Editing a minibinder against an archaeal glutamine amidotransferase domain

The target is a glutamine amidotransferase domain-containing protein from Archaea.

Target sequence: MKVLIVSTCSDKLSEREFVNPIVNQISSSVEYKICNIINVEKMSSKFDKIIICGTALADNEYLLENFEWLKETKKSVLGICSGIQIIAKTFGGVIVPKKEIGIVEVKGNLFGQKKFKAYALHTNGISKLSEFEILVRSKKSVQAIKHKSKEIYGVMFHPEVRNEWVISEFIKT

Starting binder: MEITIEELLNKIKDKKELKKVAKVLKKLEKENSDEEVQKIAEMMKAFGIFTQLLNGQISADEAIKLIERREKEIKKLVNQ

All structures and binding outcomes here are computed predictions, not measurements.

The first design is K45F/I49V. The binder's Lys45 has no steady partner on the target, while Ile49 rests against target Glu17. Against the starting binder, predicted binding is far stronger, and this becomes the working design. Val49 still meets Glu17 and Phe45 finds no lasting contact, so the contacts do not explain the gain.

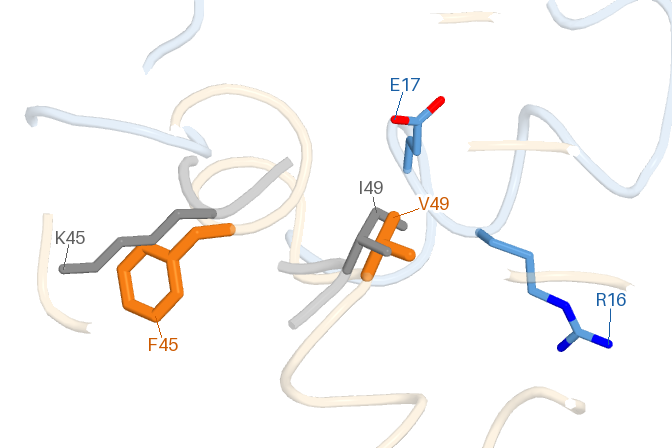
K45F/I49V near target Arg16 and Glu17, with old side chains gray, new ones orange and target residues blue. Each close-up shows one of several predicted models, with close polar atoms joined by dashes; the text follows the consensus of the predictions, so the two can differ.

I58A/R70V changes a loop isoleucine lying against target Arg16 and a helix 5 arginine salt-bridged to target Glu17. Modelled with the target, this variant is a far weaker binder. It has no reliable placement, so the new contacts are unknown. Both edits shorten interface side chains, and either could be responsible.

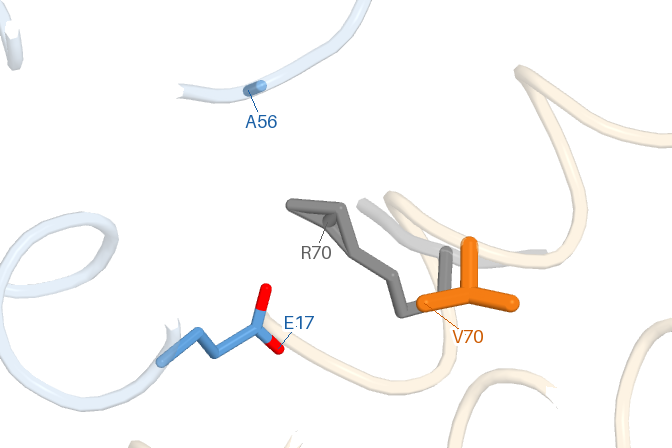
R70V with target Glu17 and Ala56.

I40V/R70D trims Ile40, which makes no steady target contact from helix 3, and reverses the charge of Arg70 opposite target Glu17. The binder ends up with about the same predicted affinity, and the edits are not kept. Asp70 puts like charges close together, while binder Leu77 gains packing against target Lys99 and Thr123. The Arg70 salt bridge appears dispensable.

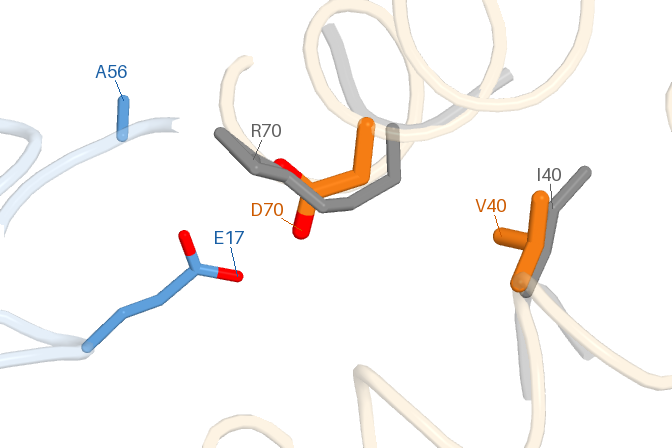
I40V/R70D with target Glu17 and Ala56.

N55K/R70M alters Asn55, a helix 4 residue without a regular target partner, and gives target Glu17 an uncharged neighbour in place of Arg70. The pair is expected to weaken the complex greatly. Lys55 stays unengaged and Met70 only grazes Glu17. Helix 3 gains contacts with target Ile101 and Tyr119, but binder Phe47 loses target His158, and binder Gln52 loses its hydrogen bond to the backbone of target Arg16. That looks like a poor exchange.

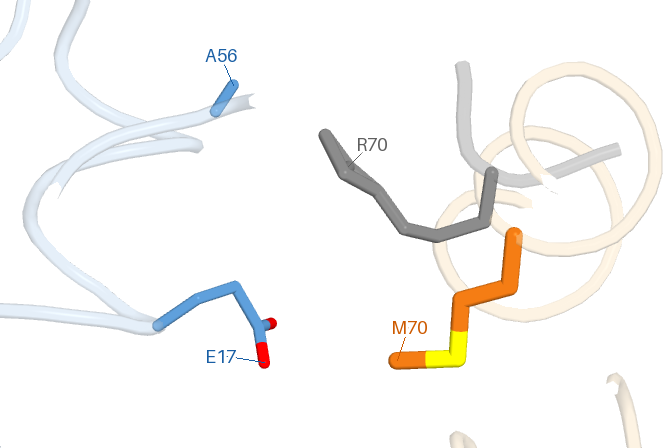
R70M beside target Glu17 and Ala56.

V49I/R70M restores the original isoleucine and again replaces Arg70, changing two neighbours of target Glu17. With these edits, the modelled complex seems far more loosely bound. Ile49 loses hold of Glu17, Met70 hardly reaches it, and much the same rearrangement follows. The shared methionine is the likely cause. Since aspartate is tolerated, the trouble may be a hydrophobic side chain in a polar spot.

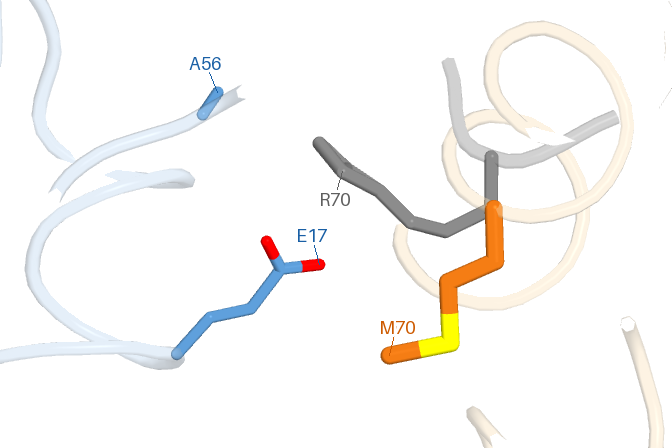
R70M, here from V49I/R70M, with target Glu17 and Ala56.

M44L/A46I acts on helix 3, where Met44 brushes target Glu17 and Ala46 sits against target Val161. Relative to the working design, predicted binding is weaker. Leu44 has no steady contact, while Ile46 reaches target Tyr119 as well as Val161. Elsewhere, binder Glu62 loses its salt bridge to target Arg16 and binder Gln52 its hydrogen bond to target Asn20, which may outweigh the added packing.

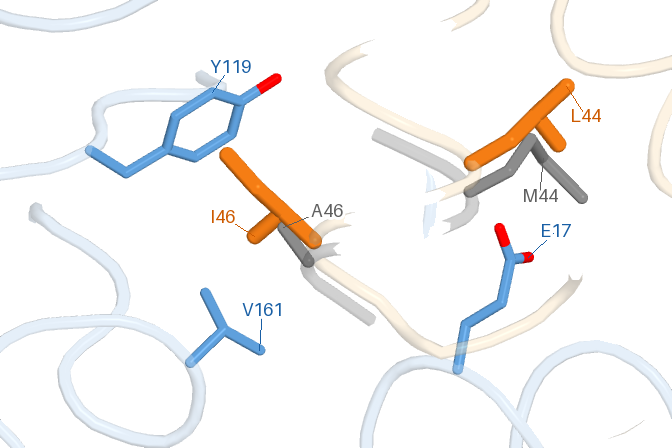
M44L/A46I with target Glu17, Tyr119 and Val161.

E62T/L77V changes two helix 5 residues. Glu62 touches target Leu13 and pairs with Arg16, while Leu77 leans on target Ile101 and makes a backbone hydrogen bond to Lys99. In the model, this variant is a weaker binder. Val77 keeps the hydrogen bond but packs against Lys99 instead of Ile101, and Thr62 loses the salt bridge and most of the Leu13 contact. Either loss could account for the result.

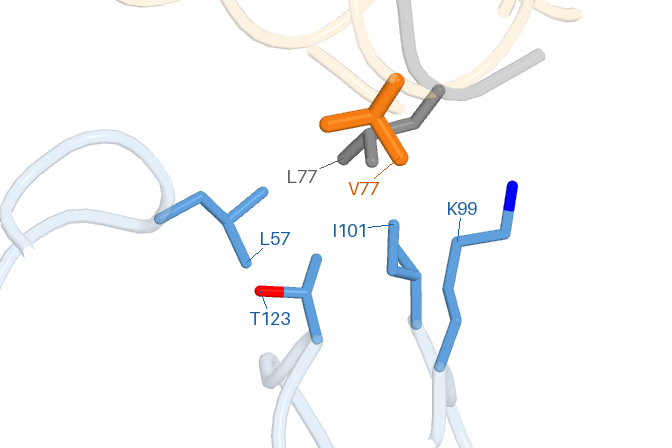
L77V among target Leu57, Lys99, Ile101 and Thr123.

R69V/R70Y replaces adjacent arginines. Arg69 forms a salt bridge with target Asp11, lies along Leu13 and hydrogen-bonds to Ser14, while Arg70 pairs with target Glu17. The binder comes out far worse in predicted binding. No dependable pose emerges, plausibly because two largely hydrophobic side chains are a poor match for this polar, acidic patch.

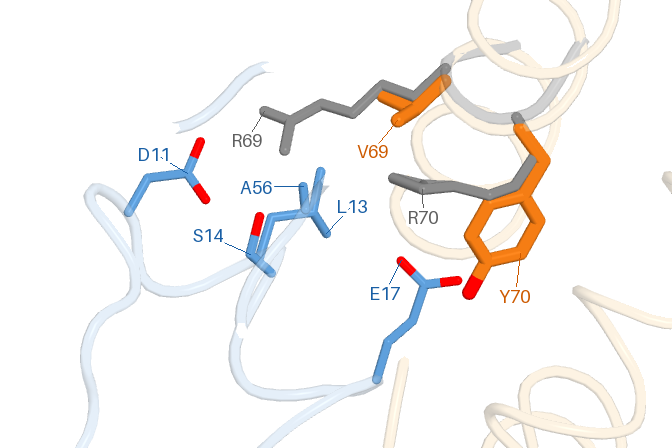
R69V/R70Y laid onto the earlier design's pose, with target Asp11, Leu13, Ser14, Glu17 and Ala56.

F47K/L77A replaces Phe47, whose ring nestles among target Glu17, Phe18, Tyr119, Leu121, His158 and Val161, and shortens Leu77 beside target Lys99 and Ile101. These edits are expected to weaken the complex severely. Lys47 hydrogen-bonds to His158 and forms a salt bridge with target Glu160, but gives up Tyr119 and Leu121, and Ala77 only skims its neighbours. The new polar bonds probably cannot repay the cost of burying a charge and losing the ring.

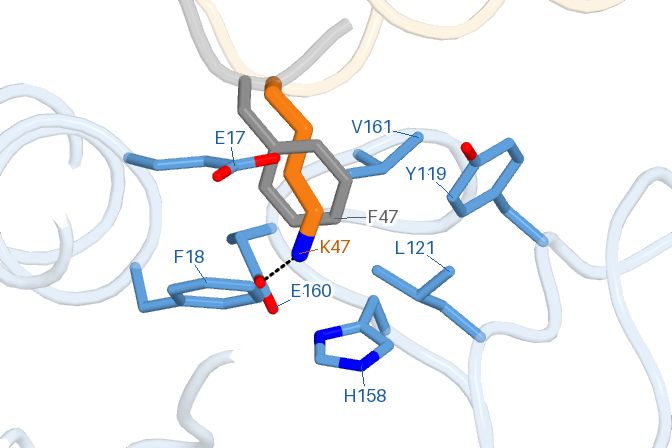
F47K among target Glu17, Phe18, Tyr119, Leu121, His158, Glu160 and Val161.

F47T/L77G puts a small polar residue in the pocket that holds Phe47 and removes the Leu77 side chain from target Ile101. With this pair, the computed complex seems far looser. The binder has no convincing placement. Threonine would probably leave the pocket underfilled, and glycine may also destabilize helix 5.

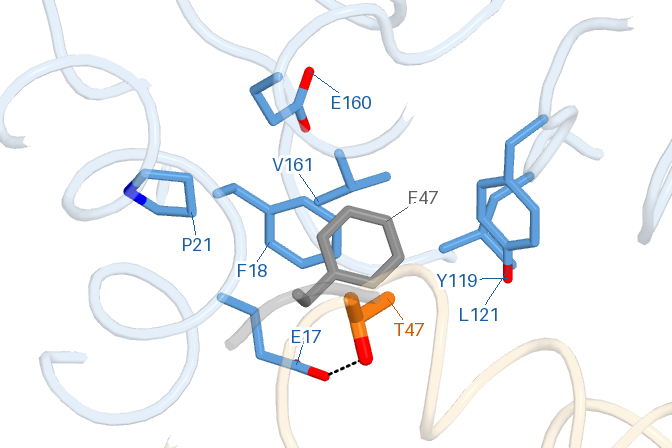
F47T with target Glu17, Phe18, Pro21, Tyr119, Leu121, Glu160 and Val161.

F47Y/K65F adds a hydroxyl to the ring in that pocket and replaces Lys65, which lies against target Leu13. Compared with the working design, predicted binding is far weaker. The pose is again uncertain. The pocket may have no room for the hydroxyl, although Phe65 could share the blame.

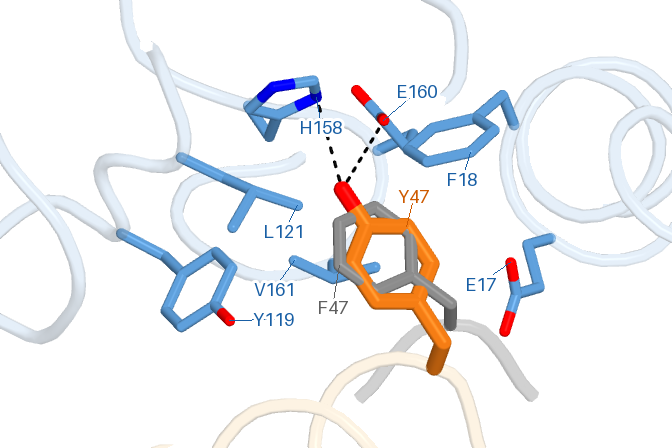
F47Y with target Glu17, Phe18, Tyr119, Leu121, His158, Glu160 and Val161.

M43I/A46L returns to helix 3, where Met43 contacts target Leu121 and Ala46 contacts target Val161. Modelled in the complex, this variant is a stronger binder, and it becomes the working design. Ile43 keeps Leu121, and Leu46 spans target Tyr119 and Val161. Binder Lys39 now meets target Ile101, and binder Glu42 hydrogen-bonds to Tyr119. Fuller hydrophobic coverage may help, but Ile46 reached the same residues in a design that lost ground, so leucine's better fit to a helix or the accompanying edit probably matters too.

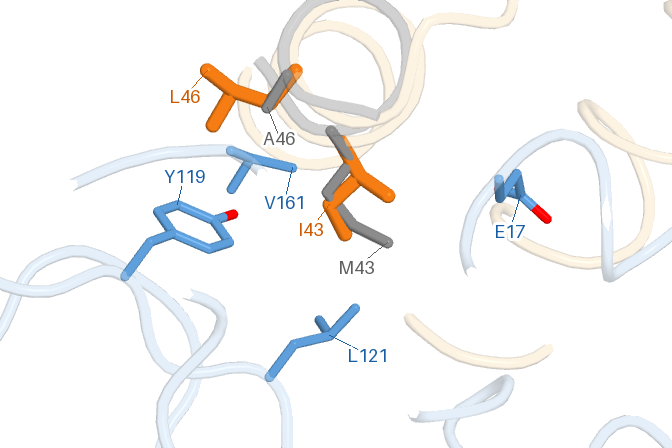
M43I/A46L with target Glu17, Tyr119, Leu121 and Val161.

I40V/M44H changes Ile40, still without a steady target partner, and Met44, at the fringe of target Glu17. The binder ends up binding far worse in the prediction. Val40 touches target Tyr119, and His44 hydrogen-bonds to both Glu17 and Tyr119, but the pose shifts and the new contacts of binder Lys39 and Glu42 disappear. Because I40V was part of a neutral design earlier, histidine is the likelier cause.

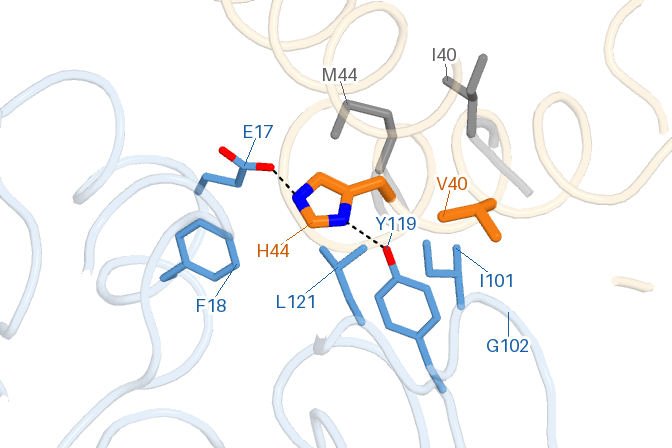
I40V/M44H with the old binder laid onto the new pose, near target Glu17, Phe18, Ile101, Tyr119 and Leu121.

F47I/Q52E edits the pocket residue Phe47 together with Gln52, which lies against target Arg16 and hydrogen-bonds to its backbone. The pair is expected to weaken the complex greatly. No trustworthy pose results. Isoleucine is hydrophobic but may not fill the space of a flat ring, and glutamate lacks the amide that lets glutamine donate a hydrogen bond.

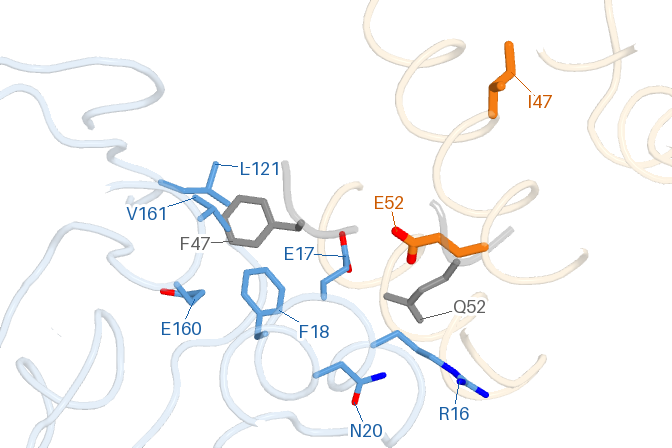
F47I/Q52E laid onto the earlier design's pose, with target Arg16, Glu17, Phe18, Asn20, Leu121, Glu160 and Val161.

R70D/L77A replaces the arginine paired with target Glu17 and shortens Leu77, which now rests on target Leu57 and Thr123 and bonds through its backbone to Lys99. With these edits, the modelled complex seems more tightly bound, and both join the working design. Ala77 retains the backbone bond. Asp70 sits near Glu17, but binder Arg69 switches its salt bridge from target Asp11 to Glu17 and touches Ala56, perhaps offsetting the repulsion. Binder Lys39 also gains a hydrogen bond to the backbone of target Ile101. Neither edit can be credited alone.

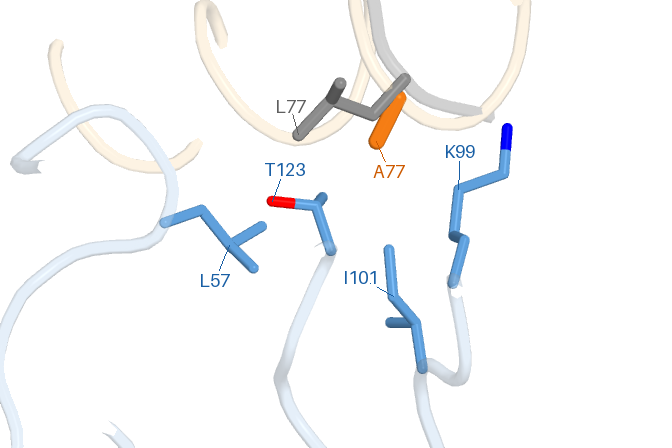
L77A with target Leu57, Lys99, Ile101 and Thr123.

K39N/I43E changes Lys39, which packs and hydrogen-bonds at target Ile101, and Ile43, which covers target Leu121. Against the working design, predicted binding is far weaker. Asn39 has no lasting contact, and Glu43 brings its negative charge close to target Glu17. Lost packing and added repulsion probably both contribute.

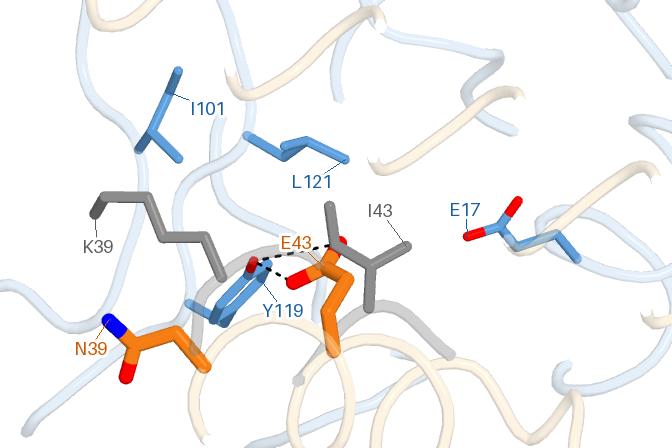
K39N/I43E with target Glu17, Ile101, Tyr119 and Leu121.

K39D/I43E makes both of those partners of target Ile101 and Leu121 acidic. In the model, this variant is a far weaker binder. The pose shifts, Asp39 is unengaged, and Glu43 lies against target Tyr119 and Val161 while pairing with Arg162. Binder Leu46 loses both its partners and Phe47 loses target Phe18, so the new salt bridge seems to come at the expense of the hydrophobic core.

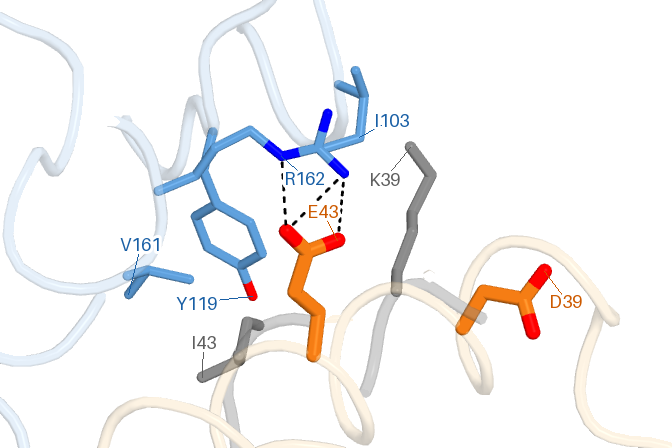
K39D/I43E with the old binder laid onto the new pose, near target Ile103, Tyr119, Val161 and Arg162.

The best design overall carries M43I/K45F/A46L/I49V/R70D/L77A. It is predicted to bind far better than the starting binder, and its interface is modelled with confidence.

Final binder: MEITIEELLNKIKDKKELKKVAKVLKKLEKENSDEEVQKIAEIMFLFGVFTQLLNGQISADEAIKLIERDEKEIKKAVNQ

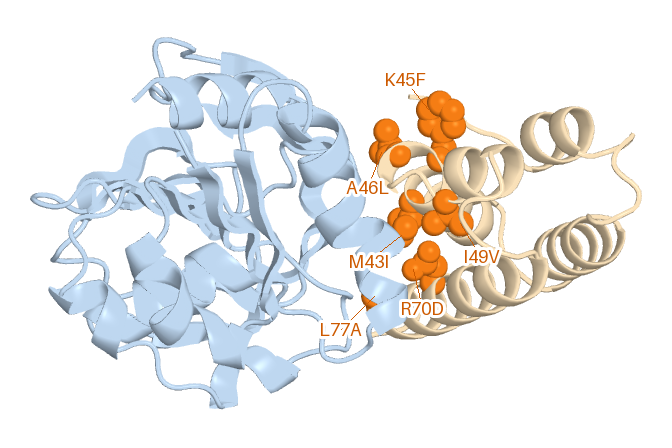
The final complex, with the target pale blue, the binder pale orange and side chains that differ from the start as orange spheres.

The predictions favor a hydrophobic face on binder helix 3, with phenylalanine at 47 in the pocket lined by target Phe18, Tyr119, Leu121, His158 and Val161, flanked by Ile43 and Leu46. Binder Lys39 extends that face to target Ile101. Phe45 and Val49 are favored as a pair, though the reason is unclear. Around this core, binder Gln52, Gln57 and Ile58 hold target Arg16, and binder Glu62, Lys65 and Leu66 cover target Leu13. Further along helix 5, charged side chains are preferred: Arg69 for target Ser14 and Glu17, arginine or aspartate at 70, and Glu73 for the backbone of target Leu57 and Ala58. Alanine can suffice at 77, where the bond to target Lys99 uses the binder's backbone.

The predictions disfavor replacing Phe47, putting largely hydrophobic residues at 70 or histidine at 44, and making 43 acidic while removing Lys39, although each of these lessons rests on paired edits. New hydrogen bonds and salt bridges do not appear to pay when they displace the packing of helix 3.